User: The target is an NAD(P)H-dependent oxidoreductase from Listeria, and the binder is a small designed protein.
Target sequence: MKVAILVGSLRENSYNKTLATFIQKRYAKDIDGELLDLNLPLYNEDLESDLPADVVAFKKEVHDADAVLFVTPEYNHSISGVLKNAIDWASRITPDLKEKPGFIVGASMGGLGTVRAQMHLRQILDTMGMRILPANEVFISAAHTKFDEKGDLIDEGTVAFLDSVVANFVAFYERNK
Starting binder sequence: PSEEELEAMERELEEQIEELRQLMEMFLENFRRKGPRYLTPEEYERQFRQFIAQFQGMFRELRESLEDVRRRR

Here is the predicted structure of the unmutated complex.
Amino acid sequence: MKVAILVGSLRENSYNKTLATFIQKRYAKDIDGELLDLNLPLYNEDLESDLPADVVAFKKEVHDADAVLFVTPEYNHSISGVLKNAIDWASRITPDLKEKPGFIVGASMGGLGTVRAQMHLRQILDTMGMRILPANEVFISAAHTKFDEKGDLIDEGTVAFLDSVVANFVAFYERNK
Amino acid sequence: PSEEELEAMERELEEQIEELRQLMEMFLENFRRKGPRYLTPEEYERQFRQFIAQFQGMFRELRESLEDVRRRR
Repeated sequence: MKVAILVGSLRENSYNKTLATFIQKRYAKDIDGELLDLNLPLYNEDLESDLPADVVAFKKEVHDADAVLFVTPEYNHSISGVLKNAIDWASRITPDLKEKPGFIVGASMGGLGTVRAQMHLRQILDTMGMRILPANEVFISAAHTKFDEKGDLIDEGTVAFLDSVVANFVAFYERNK
Repeated sequence: PSEEELEAMERELEEQIEELRQLMEMFLENFRRKGPRYLTPEEYERQFRQFIAQFQGMFRELRESLEDVRRRR
């Protein structure tokens, strides 16, 4: 399946970028994942009459994808501004997320591993009409202890859970396609 | 770390444990509402056990951190 991967951090060395790359590589047999560039203009309704080229390209990639993977940090108990901005653009003019299957993962150095951000994100994505894999939340706490120098996820329990979530998502996608 | 820093760490961990409990209940409610719409009964039961196991693992990590801070005080 073709998966648009939305990483809610623009920082090159973020744990969420590392997590997204790990998922892309590890599950390449089932998921043809593409990390989309979320460095987009701020959503502004005045721009809808003449969409910026990078917004057009982003919306097309989301629209054409079979599924969406959200990889979110937790900033101020919520998702990042860059991720919310991308969702706002995806919702306007054409509803690129409507009925789209997806799932959510996240990593943070903190003890809650993006739990609060993922709560908010599920509410947002429900309003967008997405089909988000119920349960199967991936919260990677203490991220600084769980990745090696190569960016591989080395915590065996976390890897095993992620394997199960991806398998559950593949089954969920196949049932609803 | 200073005694004041250890006290702050302890309070933060206690608050995180309680917050995680409340959030787990909210995720569970969402799963109970949406799971039957998309999952077979077998998938639902298996994924419920996985959900519980993940949250239990997170609680264990936080409690171990809390115990470590308390030992340092």
Structures and binding effects alike are computed here, not measured. Starting in the binder's second helix, does Q47A reduce how well the binder holds onto the target?

Advisor: No, the predicted hold is about the same, so the starting design remains the incumbent. Q47 hydrogen-bonds to the target's N136 and rests against its N168. A47 is too short to do either and only grazes A135 and N136. Small gains elsewhere, such as a salt bridge from the binder's R33 to the target's D126, may make up for the loss.

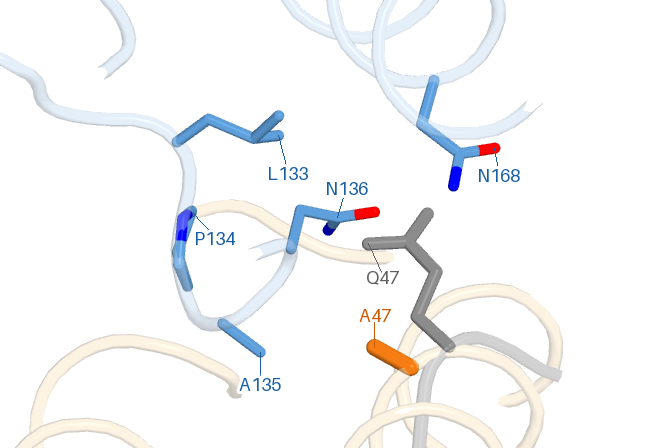
Close-up of Q47A, with the old side chain in gray, the new one in orange and the target's L133, P134, A135, N136 and N168 in blue. Each close-up shows one of several predicted models, with close polar atoms joined by dashes; the text follows the consensus of the predictions, so the two can differ.

User: Would K34L + F51Y + E61Q likely compromise the hold of the binder on the target?

Advisor: Yes, the mutant is predicted to hold less well, and the incumbent stays. In helix 1, K34 gives up a salt bridge with the target's D126, and L34 lies against P134 instead. In helix 2, Y51 gains contact with A135 and E137, including a hydrogen bond to E137. Q61 keeps the hydrogen bond to S141 but, being uncharged, loses the salt bridge with K146. The lost charge pairs may outweigh what Y51 gains, though the three swaps can't be separated.

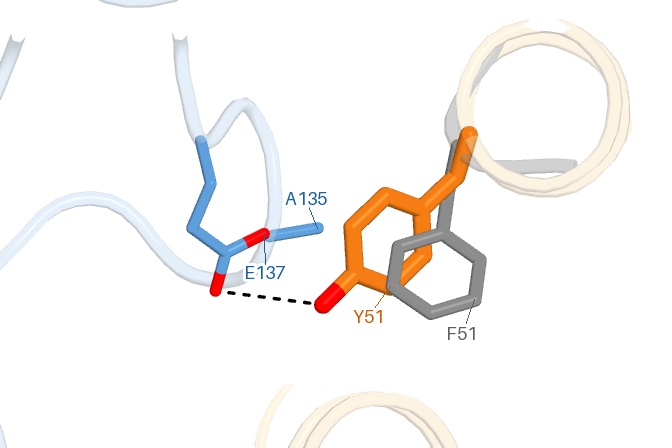
Close-up of F51Y beside the target's A135 and E137.

User: Is F27M + E43Y + Q54N harmful or helpful?

Advisor: Harmful, apparently, and by a wide predicted margin; the incumbent stays. F27, in helix 1, spreads over the target's Q118, M119, R122, E137 and F139, while M27 reaches only M119, E137 and F139. In helix 2, E43 has a salt bridge with R175, which Y43 can't form because it carries no charge. N54 keeps the contacts of Q54, a hydrogen bond to the backbone of E137 and packing on F161. The losses at 27 and 43 are therefore the likelier causes, but the trial doesn't say which matters more.

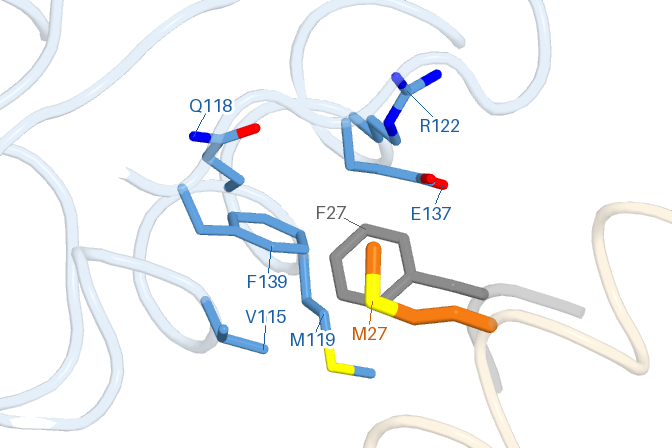
Close-up of F27M with the target's V115, Q118, M119, R122, E137 and F139.

User: If we introduced G35L + M58V + L62V, should we expect the binder to improve?

Advisor: No, expect a decline, by the prediction, so the incumbent stays. In helix 2, M58 covers the target's L112, V115 and F139; the smaller V58 no longer reaches V115. V62 still sits on G111, as L62 does. L35, late in helix 1, adds almost nothing over G35. Around it, the binder's F31 and Y38 each lose a contact while K34 and P36 gain some. Thinner greasy cover from V58 is one possible reason, but the swaps came together.

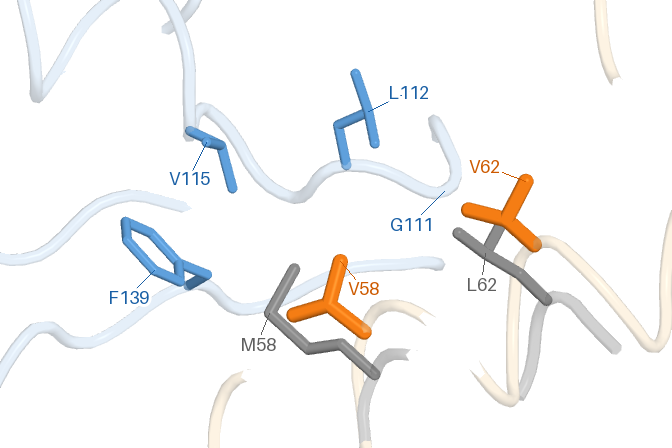
Close-up of M58V and L62V with the target's G111, L112, V115 and F139.

User: Does Q16D + M26E + E61T reduce how well the binder holds onto the target?

Advisor: No, the hold is predicted to be essentially unaffected, and the incumbent stays. In helix 1, D16 still rests on the target's L112 and E26 still rests on M119, as Q16 and M26 do. In helix 2, T61 loses both the hydrogen bond to S141 and the salt bridge with K146. The set as a whole is tolerated, which suggests that E61's polar contacts add little here, unless another swap compensates.

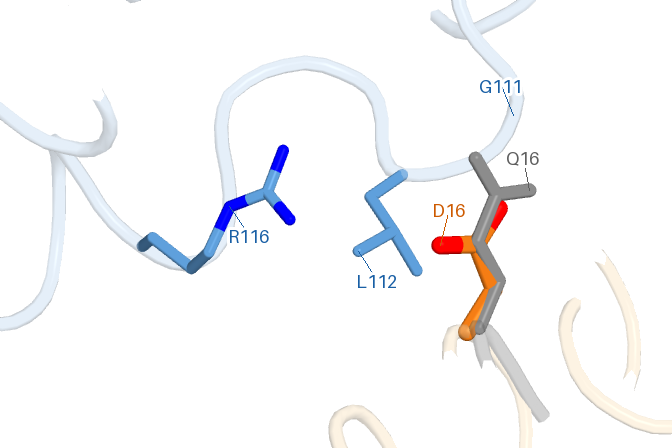
Close-up of Q16D with the target's G111, L112 and R116.

User: Would E43F, by itself, likely compromise the hold of the binder on the target?

Advisor: Yes, the predicted hold is weaker, and the incumbent stays. E43 sits near the start of helix 2, in a salt bridge with the target's R175. F43 packs on A171 instead, and a neutral ring can't replace the charge pair. This swap is tested alone, so the decline belongs to position 43.

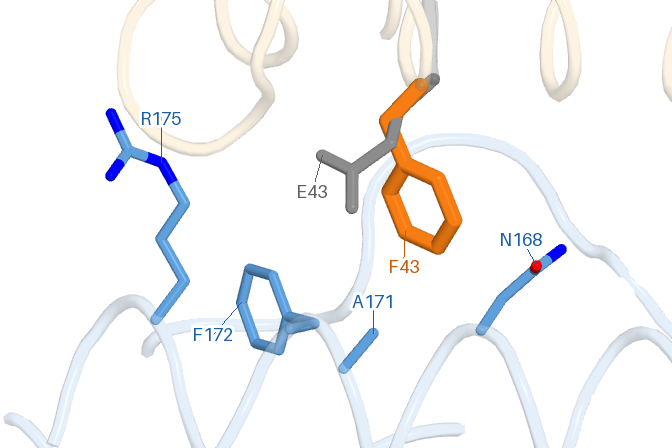
Close-up of E43F with the target's N168, A171, F172 and R175.

User: Is K34Y harmful or helpful?

Advisor: Neither, apparently: the mutant is predicted to rank level with the incumbent, which stays. K34 forms a salt bridge with the target's D126 from the end of helix 1, while Y34 merely brushes D126 and P134. Losing that charge pair seems to cost little, perhaps because it lies at the edge of the interface.

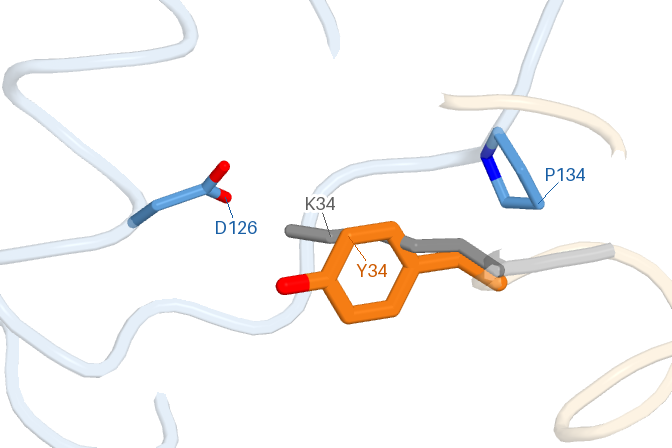
Close-up of K34Y with the target's D126 and P134.

User: If we introduced F55Q, should we expect the binder to improve?

Advisor: No, expect no meaningful change in the predicted hold; the incumbent stays. F55, in helix 2, packs on the target's F139, and the polar Q55 has no steady contact. The binder's M24 moves onto F139 in this mutant, and F27 remains there too, so other greasy side chains probably cover the gap.

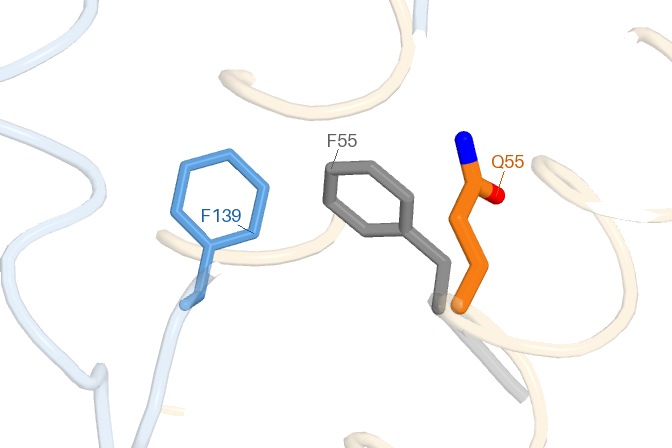
Close-up of F55Q beside the target's F139.

User: Does F31H + K34A + Q54H reduce how well the binder holds onto the target?

Advisor: No, the hold is predicted to become firmer, and this mutant is the new incumbent. In helix 1, F31 packs on the target's P134 and A135. H31 keeps both, adds R122, and hydrogen-bonds to E137 and to the backbone of A135. A34 drops the salt bridge with D126. In helix 2, H54 trades Q54's hydrogen bond to the backbone of E137 for one to the backbone of F139, and packs on F139 as well as F161. Histidine is both aromatic and polar, which may suit this mixed surface, though the credit can't be divided among the swaps.

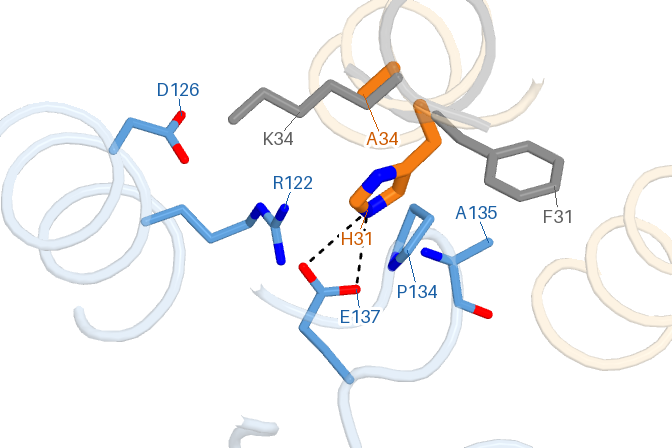
Close-up of F31H and K34A with the target's R122, D126, P134, A135 and E137.

User: On that new incumbent, would Y38E likely compromise the hold of the binder on the target?

Advisor: Unlikely; the predicted hold stays about the same, and so does the incumbent. Y38, at the end of helix 1, packs on the target's R131, P134 and F172, and its backbone hydrogen-bonds to R175. E38 keeps the backbone bond and the packing on P134 and F172, and its negative charge pairs with R131. One kind of contact appears to stand in for another.

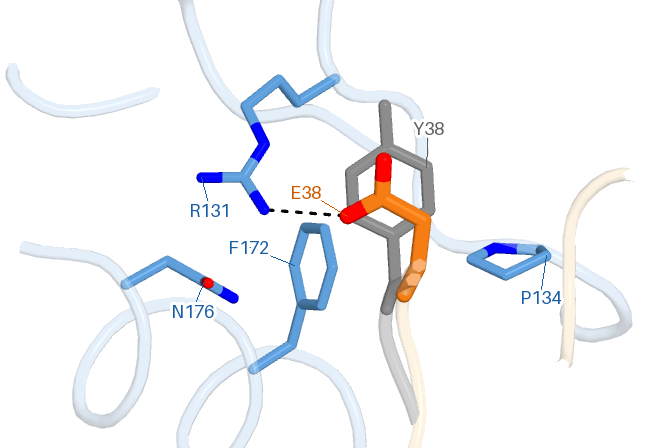
Close-up of Y38E with the target's R131, P134, F172 and N176.

User: Is F48M + F51Q + A53G harmful or helpful?

Advisor: Harmful, apparently, so the incumbent stays. All three lie in helix 2. F51 packs on the target's A135, E137 and F139; Q51 hydrogen-bonds to the backbone of N136 and E137 but leaves A135 and F139. M48 only skims A135, where F48 packs. Position 53 has no steady contact either way. The binder's F27 also loses V115, Q118 and M119. Less aromatic cover probably hurts the predicted hold, but no single swap can be blamed.

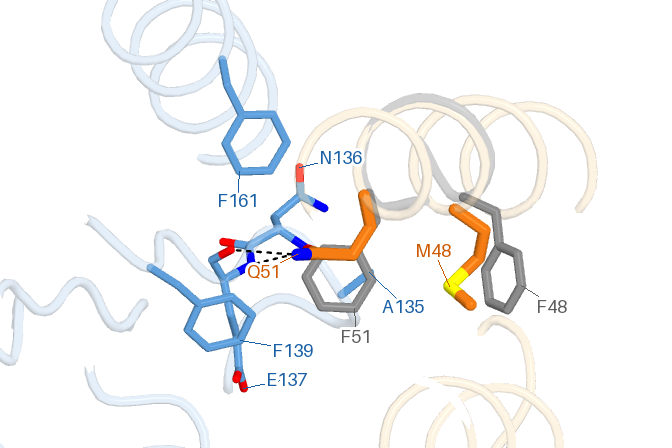
Close-up of F51Q and F48M with the target's A135, N136, E137, F139 and F161.

User: If we introduced Q47A again, now on this incumbent, should we expect the binder to improve?

Advisor: No, expect a decline, and a large one in the predictions; the incumbent stays. As before, the hydrogen bond to the target's N136 and the contact with N168 vanish, and A47 rests on A135. This time the binder's H31 also loses its packing on R122 and P134. Q47 may matter more now because the incumbent relies on H31's contacts.

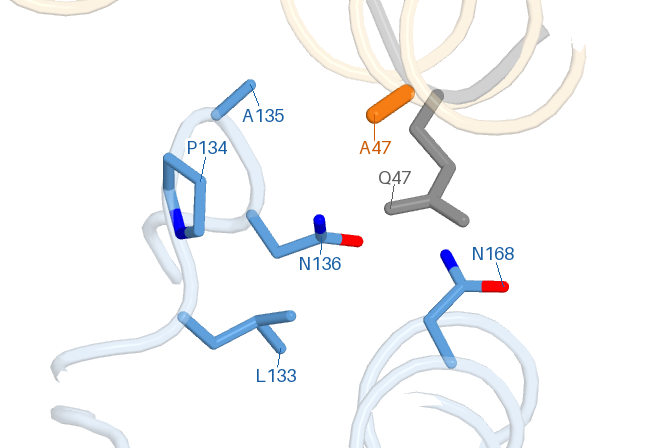
Close-up of Q47A on the new incumbent, with the target's L133, P134, A135, N136 and N168.

User: Does L20W reduce how well the binder holds onto the target?

Advisor: Yes, the predicted hold is reduced, and the incumbent stays. L20, in helix 1, packs on the target's L112, and W20 does too. But the binder's F27 loses Q118, M119 and E137. The bulkier tryptophan possibly disturbs the packing around it.

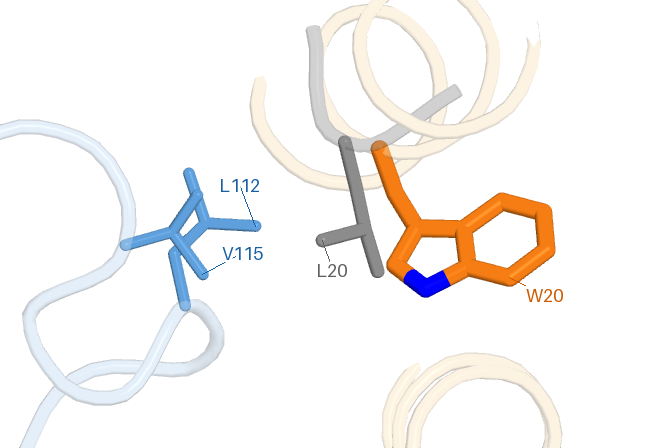
Close-up of L20W with the target's L112 and V115.

User: Would L20K, at the same position, likely compromise the hold of the binder on the target?

Advisor: Yes, and severely, by the prediction; the incumbent stays. K20 hydrogen-bonds to the backbone of the target's G111 but gives up the packing on L112. A charged side chain is a poor match for a greasy neighbor, and the new hydrogen bond evidently doesn't compensate.

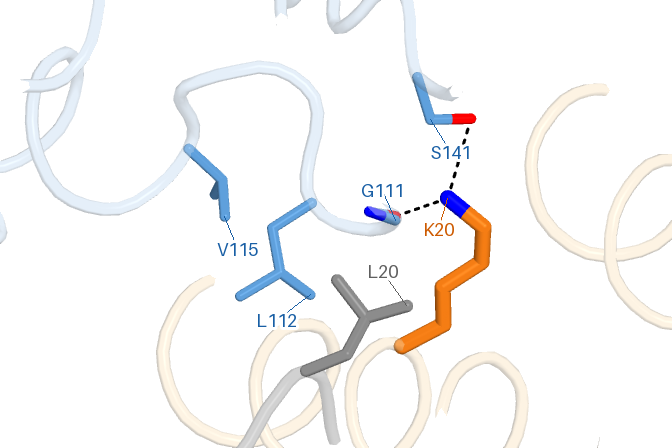
Close-up of L20K with the target's G111, L112, V115 and S141.

User: Is R46F + F51G + H54N harmful or helpful?

Advisor: Harmful, apparently, with a large predicted loss, so the incumbent stays. In helix 2, G51 has no side chain to cover the target's A135, E137 and F139. N54 loses H54's hydrogen bond to the backbone of F139 and only grazes F139 and F161. R46 barely meets N168, and F46 meets nothing. Stripping the aromatic rings at 51 and 54 together is the likeliest reason, though the swaps aren't isolated.

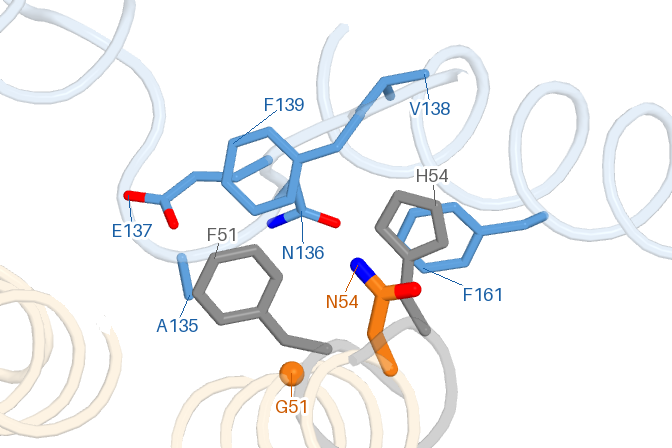
Close-up of H54N and F51G with the target's A135, N136, E137, V138, F139 and F161.

User: If we introduced Y44F, should we expect the binder to improve?

Advisor: Yes, improvement is expected, and the mutant becomes the incumbent. Yet neither Y44 nor F44, in helix 2, has steady contact with the target. The swap removes only a hydroxyl group, and the contacts don't explain the gain.

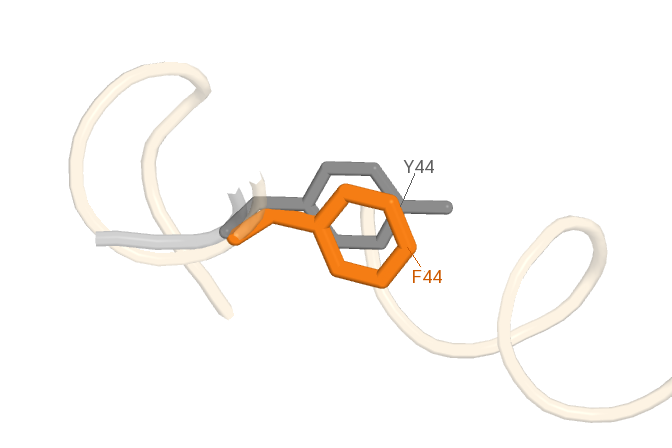
Close-up of Y44F, with no target residue near enough to be drawn.

User: Which design is the overall best, then?

Advisor: It is this last one, carrying F31H + K34A + Q54H + Y44F, and it is predicted to bind better than the starting design.
Final binder sequence: PSEEELEAMERELEEQIEELRQLMEMFLENHRRAGPRYLTPEEFERQFRQFIAHFQGMFRELRESLEDVRRRR

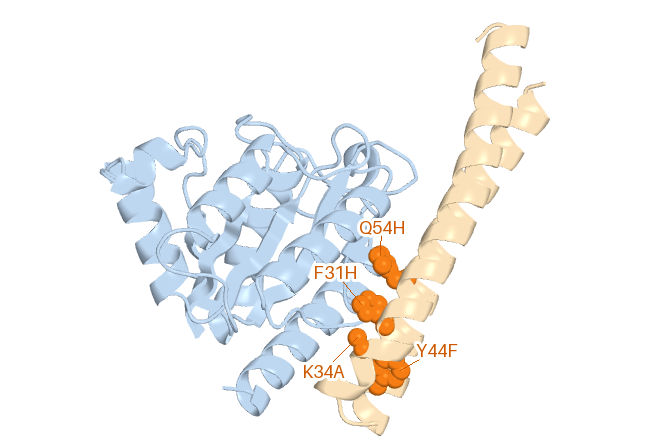
The whole final complex, with the target in pale blue, the binder in pale orange and the side chains that differ from the start as orange spheres.

User: What does this target want from a binder?

Advisor: The predictions favor a greasy core with polar contacts around it. On the target, L112, V115, M119 and F139 form much of that core. L20 should stay a mid-sized greasy residue, since both tryptophan and lysine lower the predicted hold. F27, F51 and M58 look worth keeping too: every trial that changes one of them does worse, though always alongside other swaps.

Around the core, position 43 wants a negative charge for the target's R175, and an aromatic ring there is best avoided. Histidines at 31 and 54 suit the stretch from P134 to F139, but they arrived together, with K34A. Q47 is expendable in the starting design yet important once those histidines are present, so a swap's effect depends on its background.

Other positions are forgiving. K34 and Y38 can change with little predicted cost, and so can F55, at least in the starting design. Positions 16, 26 and 61 tolerate one combined change, though E61Q also appears in a losing set. F44 is favored for reasons the contacts don't show. Whether any of these designs really binds remains unknown.